How does a nanobody grip a surface that mixes acidic side chains with greasy ones? Carboxylates are costly to strip of water unless they find polar partners, while the hydrocarbon beside them favors a close nonpolar fit. That is the problem on this target, a DnaJ domain protein from Leptospira, where the site spans both loops and helices.

Target sequence: MFGTFRKKPKKKKSVSVFLEMDPETQRHLDVLGFDAPCTLEELKKRFKELIKKYHPDVNKDGLEMTQKIIASYNYLILRMS

Starting nanobody: QVQLVESGGGLVQAGGSLRLSCAASGFTVSKYNMRWYRQAPGKEREWVAAIRKIDGRPYYADSVKGRFTISRDNAKNTVYLQMNSLKPEDTAVYYCNVVIRYSLEYYDNYWGQGTQVTVSA

Numbering runs sequentially along each chain, with no antibody scheme. The structures are predictions, and every effect on binding is a computational judgment of the modelled interface, not a measurement.

At the start, the binder's CDR1 and CDR2 face the target loop around Asp35, Ala36 and Pro37, while CDR3 reaches the helical residues Leu32, Leu50, Tyr54 and Met65. The framework joins in, with Tyr37 hydrogen bonding to target Gln26, Trp47 lying against Glu20, Met21 and Pro37, and Asp62 meeting Glu20. All mutations are in the binder, and each mutant is built on and compared with the reference, meaning the best design so far.

The first mutant combines Arg35Gln in CDR1 with Arg101Gln and Leu104Ile in CDR3. Arg35 hydrogen bonds to the backbone of target Asp35, Arg101 rests on target Gly33, and Leu104 sits against the helical patch. Following these mutations, the complex shows greatly impaired predicted binding. No reliable pose emerges. Removing positive charge beside an acidic loop is a plausible cause, but the reshaped leucine could also matter.

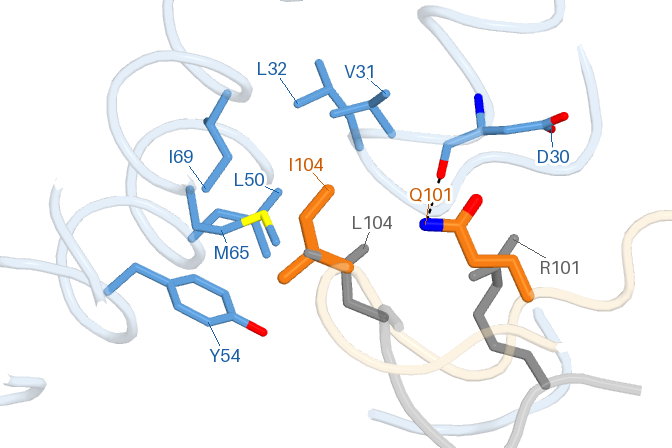
Leu104Ile and Arg101Gln near target Asp30, Leu32, Leu50 and Tyr54, with old side chains gray, new ones orange and target residues blue. Only one of the repeated predictions is pictured each time, with dashes for its possible hydrogen bonds; the text goes by what most predictions agree on, which may be fewer bonds.

Next come Arg57Val in CDR2 and Glu105Arg and Tyr106Asp in CDR3. Of the original residues, only Glu105 has a steady partner, target Met65. Carrying this set, the binder is predicted to bind far better, and it becomes the reference. Arg105 still leans on Met65, while Val57 and Asp106 make no lasting contact. Net charge is unchanged, so its redistribution or an altered loop shape may help, but the contacts neither explain the gain nor single out a mutation.

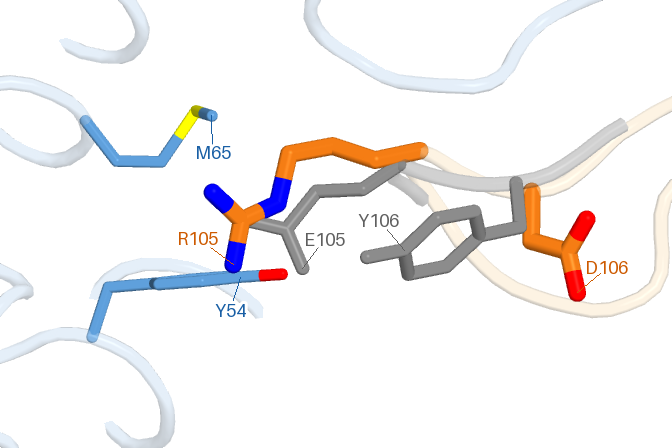
Glu105Arg and Tyr106Asp with target Tyr54 and Met65.

Ala50Val and Tyr59Ser in CDR2 are paired with Arg101Leu. Ala50 grazes target Ala36 and Pro37, Tyr59 covers Phe18 and Pro37, and Arg101 now has a salt bridge to target Asp35. This variant looks like a much worse binder in the prediction and cannot be placed with confidence. Crowding at 50, the missing ring and the missing charge are all candidates.

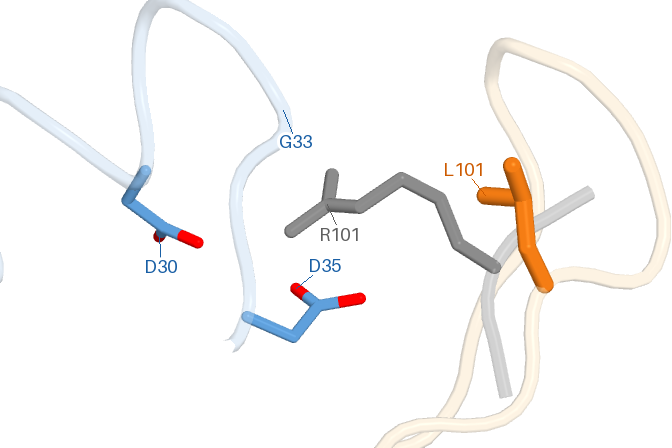
Arg101Leu, overlaid on the reference pose, with target Asp30, Gly33 and Asp35.

Another mutant has Arg52Ile and Tyr59Arg in CDR2, plus Val99Leu in CDR3. Arg52 lies on target Ala36, hydrogen bonds to the Pro37 backbone and forms a salt bridge with Glu42. Tyr59 contacts target Phe18 and Pro37, and Val99 touches Asp35. After these changes, modelled binding is severely impaired, with no dependable pose. Isoleucine cannot supply arginine's polar interactions, though the other mutations may share the blame.

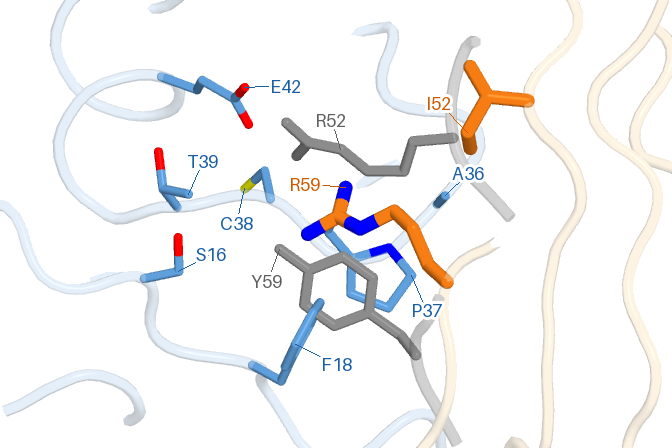
Tyr59Arg and Arg52Ile near target Phe18, Ala36, Pro37 and Glu42.

Leu104Phe enlarges the side chain nestled against target Leu32, Leu50 and Tyr54. With it, the binder is expected to bind far worse than the reference. The ring keeps those partners and adds Val31, Gly33 and Met65, yet binder Trp47 loses target Glu20. My reading is that the extra bulk shifts how the nanobody sits, so touching more residues need not mean fitting better.

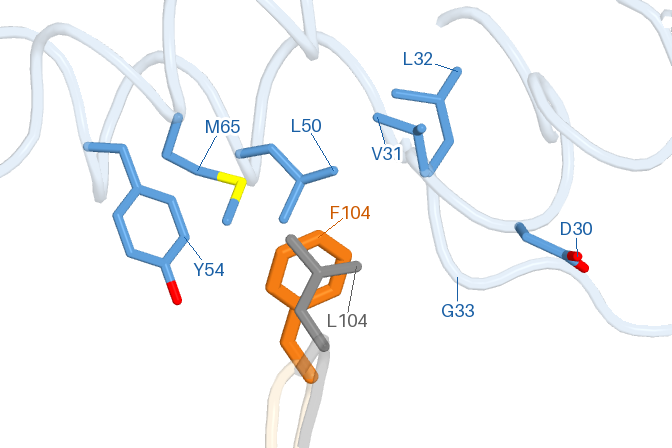
Leu104Phe among target Val31, Leu32, Gly33, Leu50, Tyr54 and Met65.

Tyr59Phe removes just the hydroxyl from the ring that lies on target Phe18 and Pro37. The variant looks like a worse binder computationally. Phe59 keeps Pro37 but loses Phe18, and binder Trp47 again parts from target Glu20. The hydroxyl may help seat this edge of the interface, although no steady hydrogen bond accounts for it.

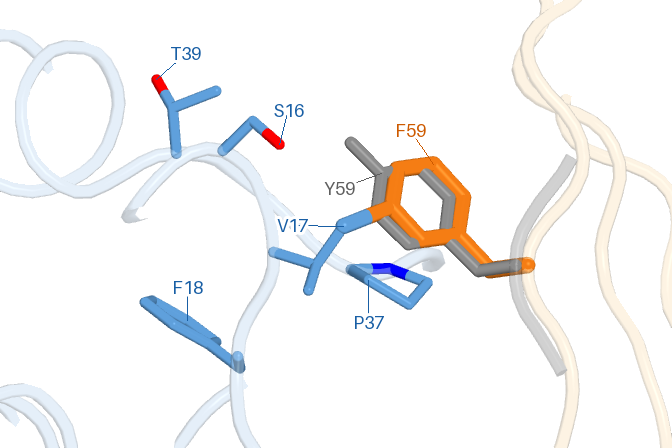
Tyr59Phe beside target Ser16, Val17, Phe18 and Pro37.

Arg52Asp reverses the charge that pairs with target Glu42, on a side chain that also touches Ala36 and Pro37. Following this mutation, predicted binding falls sharply and the pose becomes uncertain. Aspartate is short and would repel Glu42, so it probably replaces neither the reach nor the attraction of arginine.

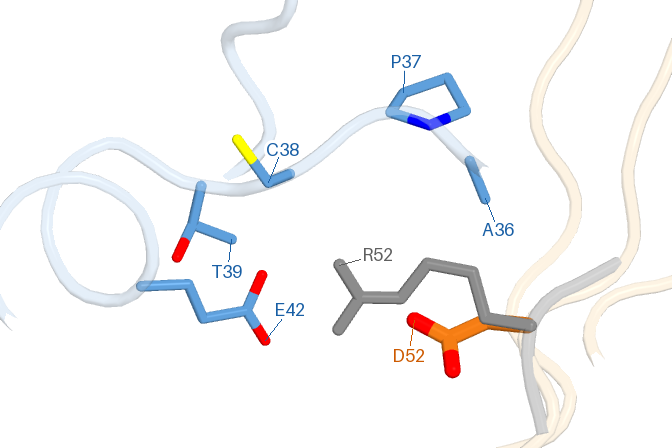
Arg52Asp, overlaid on the reference pose, near target Ala36, Pro37 and Glu42.

Asn33Asp puts a charge on a CDR1 residue that rests against target Ala36. Carrying it, the binder is predicted to bind better, and this mutant becomes the reference. Asp33 touches target Ala36 and Asp35, despite the latter's like charge, and Tyr107 in CDR3 gains contact with target Asp30. Simple charge matching would argue against this mutation. The benefit may be indirect, perhaps through positioning the binder's nearby arginines or CDR3.

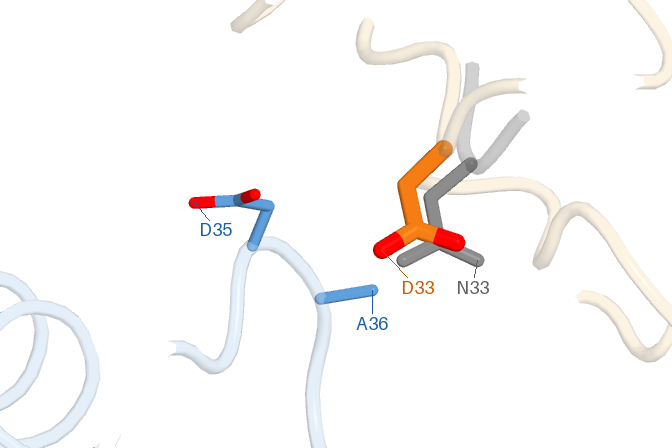
Asn33Asp with target Asp35 and Ala36.

Arg52Thr puts a small neutral residue in place of the arginine that contacts target Ala36 and Glu42. In the model this variant looks like a far worse binder, without a trustworthy pose. Threonine brings no negative charge, which suggests that losing arginine's own interactions is damaging even without added repulsion.

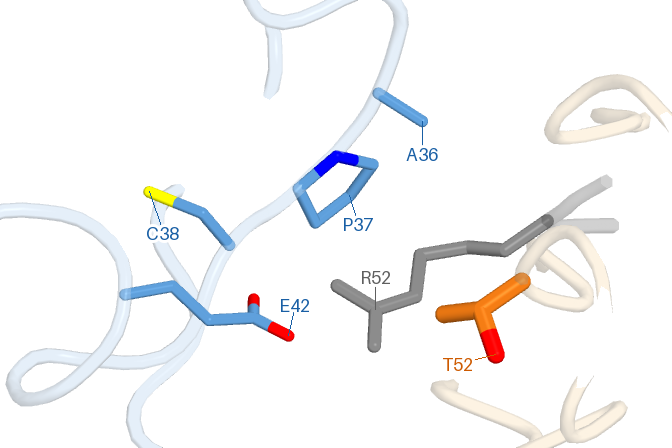
Arg52Thr near target Ala36, Pro37, Cys38 and Glu42.

Asp33Tyr, Arg101Lys and Arg105Ala arrive together. Binder Asp33 touches target Asp35 and Ala36, Arg101 now bridges target Asp30 and Asp35, and Arg105 lies on Met65. Following the mutations, the complex shows heavily impaired computed binding and no settled arrangement. Lysine may span the carboxylates less well than arginine's broad guanidinium group, but the bulky tyrosine and trimmed 105 confound that reading.

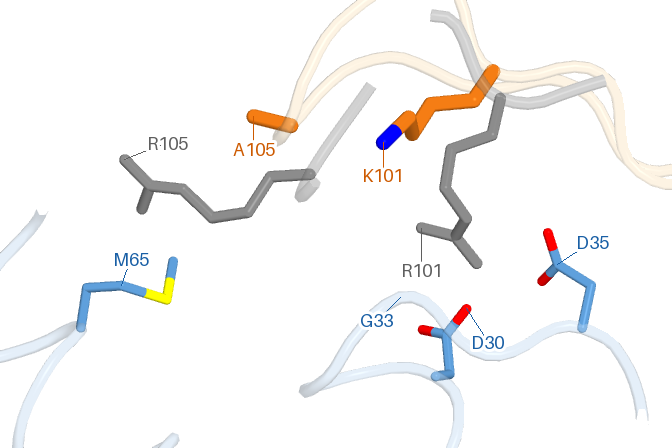
Arg101Lys and Arg105Ala, overlaid on the reference pose, with target Asp30, Gly33, Asp35 and Met65.

Tyr59Phe returns alongside Arg101Met and Leu104Val. The original residues contact, respectively, target Phe18 and Pro37, the Asp30 and Asp35 pair, and the helical patch. Carrying all three, the binder is expected to bind far worse, and its placement is unresolved. Tyr59Phe is already unfavorable alone, and an uncharged 101 and shorter 104 plausibly add to the cost.

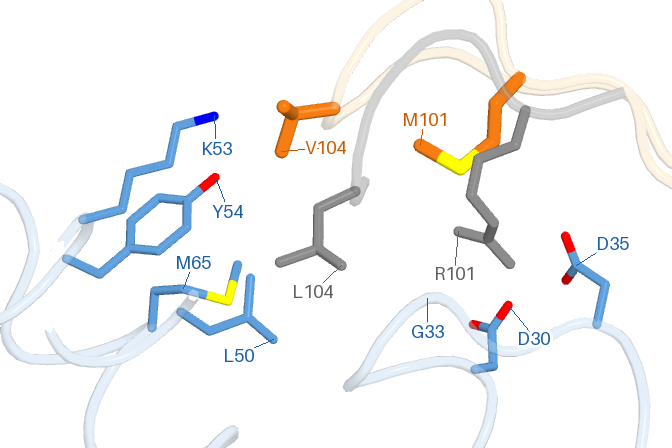
Leu104Val and Arg101Met, overlaid on the reference pose, near target Asp30, Asp35, Leu50 and Tyr54.

Ala50Ser adds a hydroxyl where the binder only brushes target Ala36 and Pro37. The variant looks like neither a better nor a worse binder in the prediction, so the reference stays. Ser50 skims the same residues and Met21. There seems to be room for a small polar group, but little for it to gain.

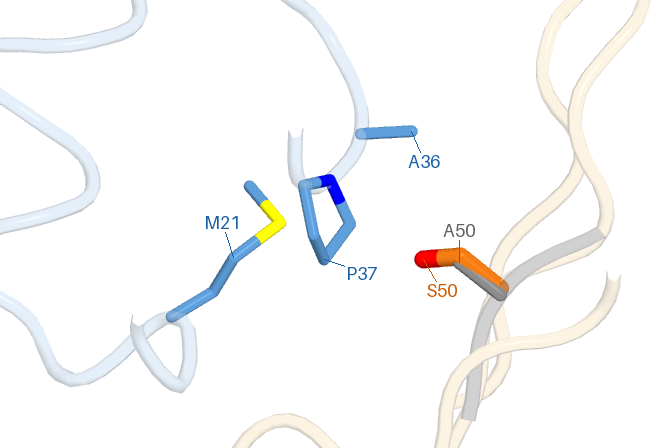
Ala50Ser with target Met21, Ala36 and Pro37.

Lys31Thr in CDR1 accompanies Arg105Pro and Tyr107Lys in CDR3. Lys31 has no regular partner, Arg105 contacts target Met65, and Tyr107 both lies against and hydrogen bonds to target Asp30. Following these mutations, predicted binding is impaired. Thr31 stays clear of the target, Pro105 keeps Met65 and Lys107 forms a salt bridge with Asp30, but binder Trp47 and Asp62 lose their packing on target Glu20. Proline's constraint on the loop or the lost aromatic ring may outweigh the new ion pair.

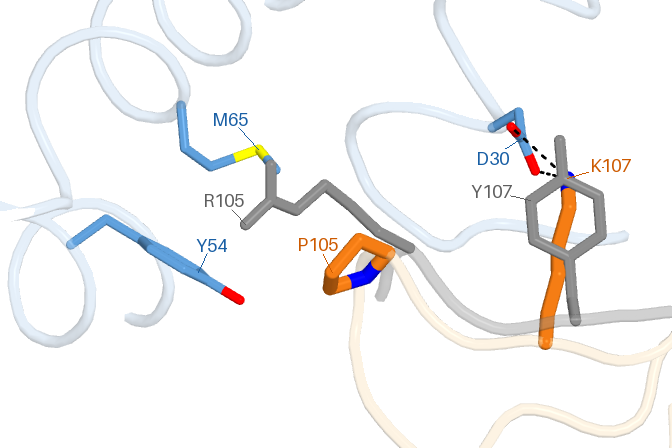
Tyr107Lys and Arg105Pro with target Asp30, Tyr54 and Met65.

Val99Lys places a positive charge on the residue touching target Asp35. Carrying it, the binder is predicted to bind about like the reference, which is retained. Lys99 keeps that contact and forms salt bridges with target Asp30 and Asp35. Binder Arg101 already serves both, so another cation may only just repay the cost of shedding its water.

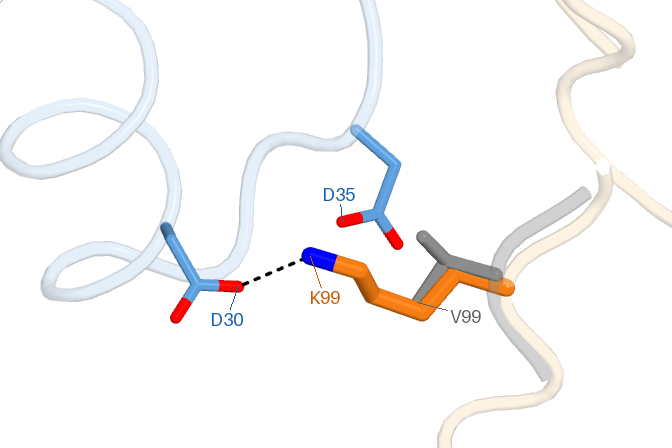
Val99Lys with target Asp30 and Asp35.

Arg35Glu swaps out the binder arginine that hydrogen bonds to the backbone of target Asp35. The variant looks like a far worse binder by computation, and no convincing pose is found. Glutamate cannot donate that hydrogen bond and brings negative charge toward an acidic loop, either of which could explain the drop.

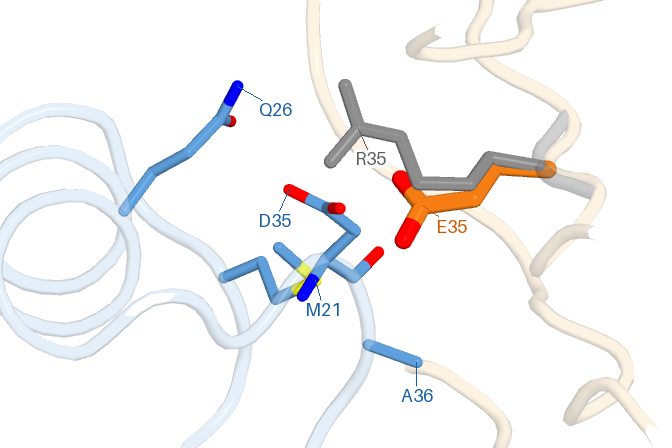
Arg35Glu, overlaid on the reference pose, near target Met21, Gln26, Asp35 and Ala36.

Leu104Tyr offers a ring with a polar tip in place of leucine's contacts with target Leu32, Leu50 and Tyr54. With this mutation, the complex shows impaired modelled binding. Tyr104 keeps Leu50 and Tyr54 but trades Leu32 for Gly33. Together with the larger penalty for phenylalanine, this suggests that a flat ring fits the patch less well than leucine.

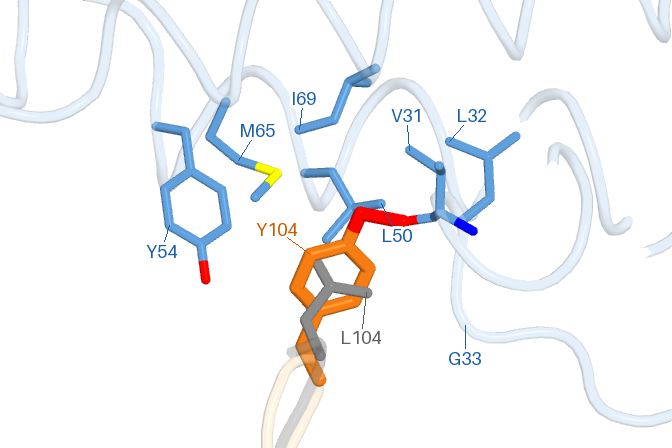
Leu104Tyr among target Leu32, Gly33, Leu50, Tyr54 and Met65.

Arg52Asp is now combined with Tyr59Ile and Arg101Lys. These replace the binder's partners for target Glu42, for Phe18 and Pro37, and for Asp30 and Asp35. Carrying them, the binder is expected to bind far worse and has no well-defined pose. Arg52Asp does as much alone, so little can be inferred about the other two.

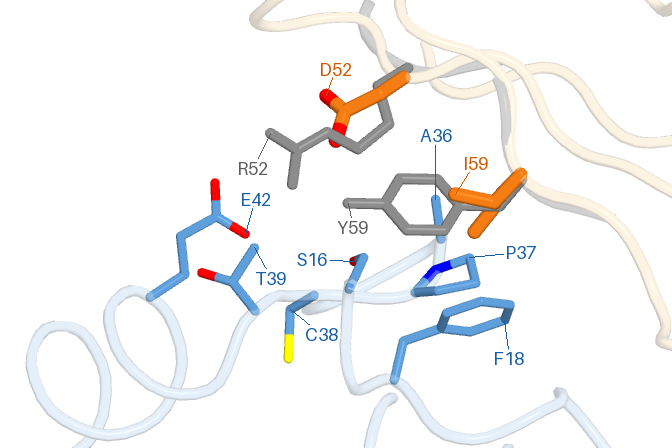
Arg52Asp and Tyr59Ile, overlaid on the reference pose, near target Phe18, Pro37 and Glu42.

Arg35Asp, Arg52Lys and Leu104Val alter the residues that meet the backbone of target Asp35, the Glu42 side chain and the helical patch, respectively. This variant looks like a much worse binder in the prediction, with its position in doubt. Given the Arg35Glu result, an acid at binder position 35 could be enough, leaving open whether lysine can serve at 52.

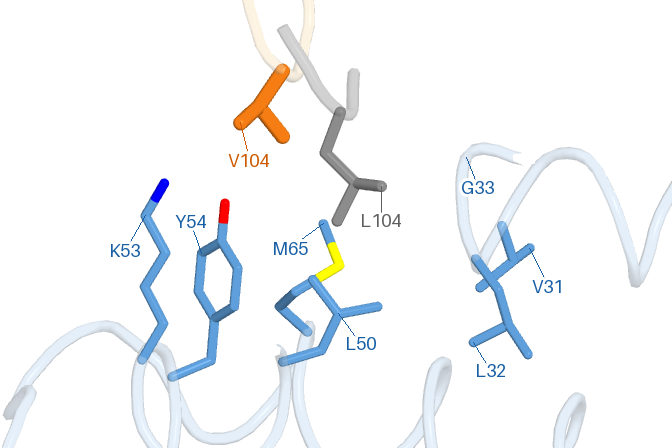
Leu104Val, overlaid on the reference pose, near target Leu32, Leu50, Tyr54 and Met65.

The best design overall carries Asn33Asp, Arg57Val, Glu105Arg and Tyr106Asp. It is predicted to bind far better than the starting nanobody, with a confidently modelled interface.

Final sequence: QVQLVESGGGLVQAGGSLRLSCAASGFTVSKYDMRWYRQAPGKEREWVAAIRKIDGVPYYADSVKGRFTISRDNAKNTVYLQMNSLKPEDTAVYYCNVVIRYSLRDYDNYWGQGTQVTVSA

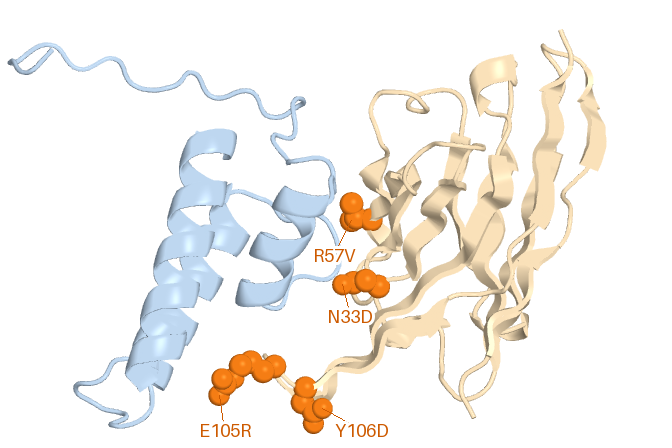
The whole final complex, with the target pale blue, the binder pale orange and side chains that differ from the start as orange spheres.

For this target, the predictions favor arginine at binder position 35, bonded to the backbone of target Asp35, and at 52, paired with target Glu42. Arg101, bridging target Asp30 and Asp35, also looks worth keeping, though it is only ever changed alongside other residues. On the nonpolar surfaces they favor Leu104 against target Leu32, Leu50 and Tyr54, and Tyr59 against Phe18 and Pro37. Framework Tyr37, Trp47 and Asp62 and CDR3 Tyr107 complete the modelled footprint, with their individual contributions untested.

Aspartate is preferred to asparagine at binder position 33, and Val57, Arg105 and Asp106 are favored as a set. Serine at 50 and lysine at 99 are tolerated without gain. The predictions argue against an acid at binder position 35, a short acidic or neutral residue at 52, an aromatic ring at 104 and loss of the hydroxyl at 59. Nor do they reward extra contacts or salt bridges automatically, especially when the framework loses its hold on target Glu20.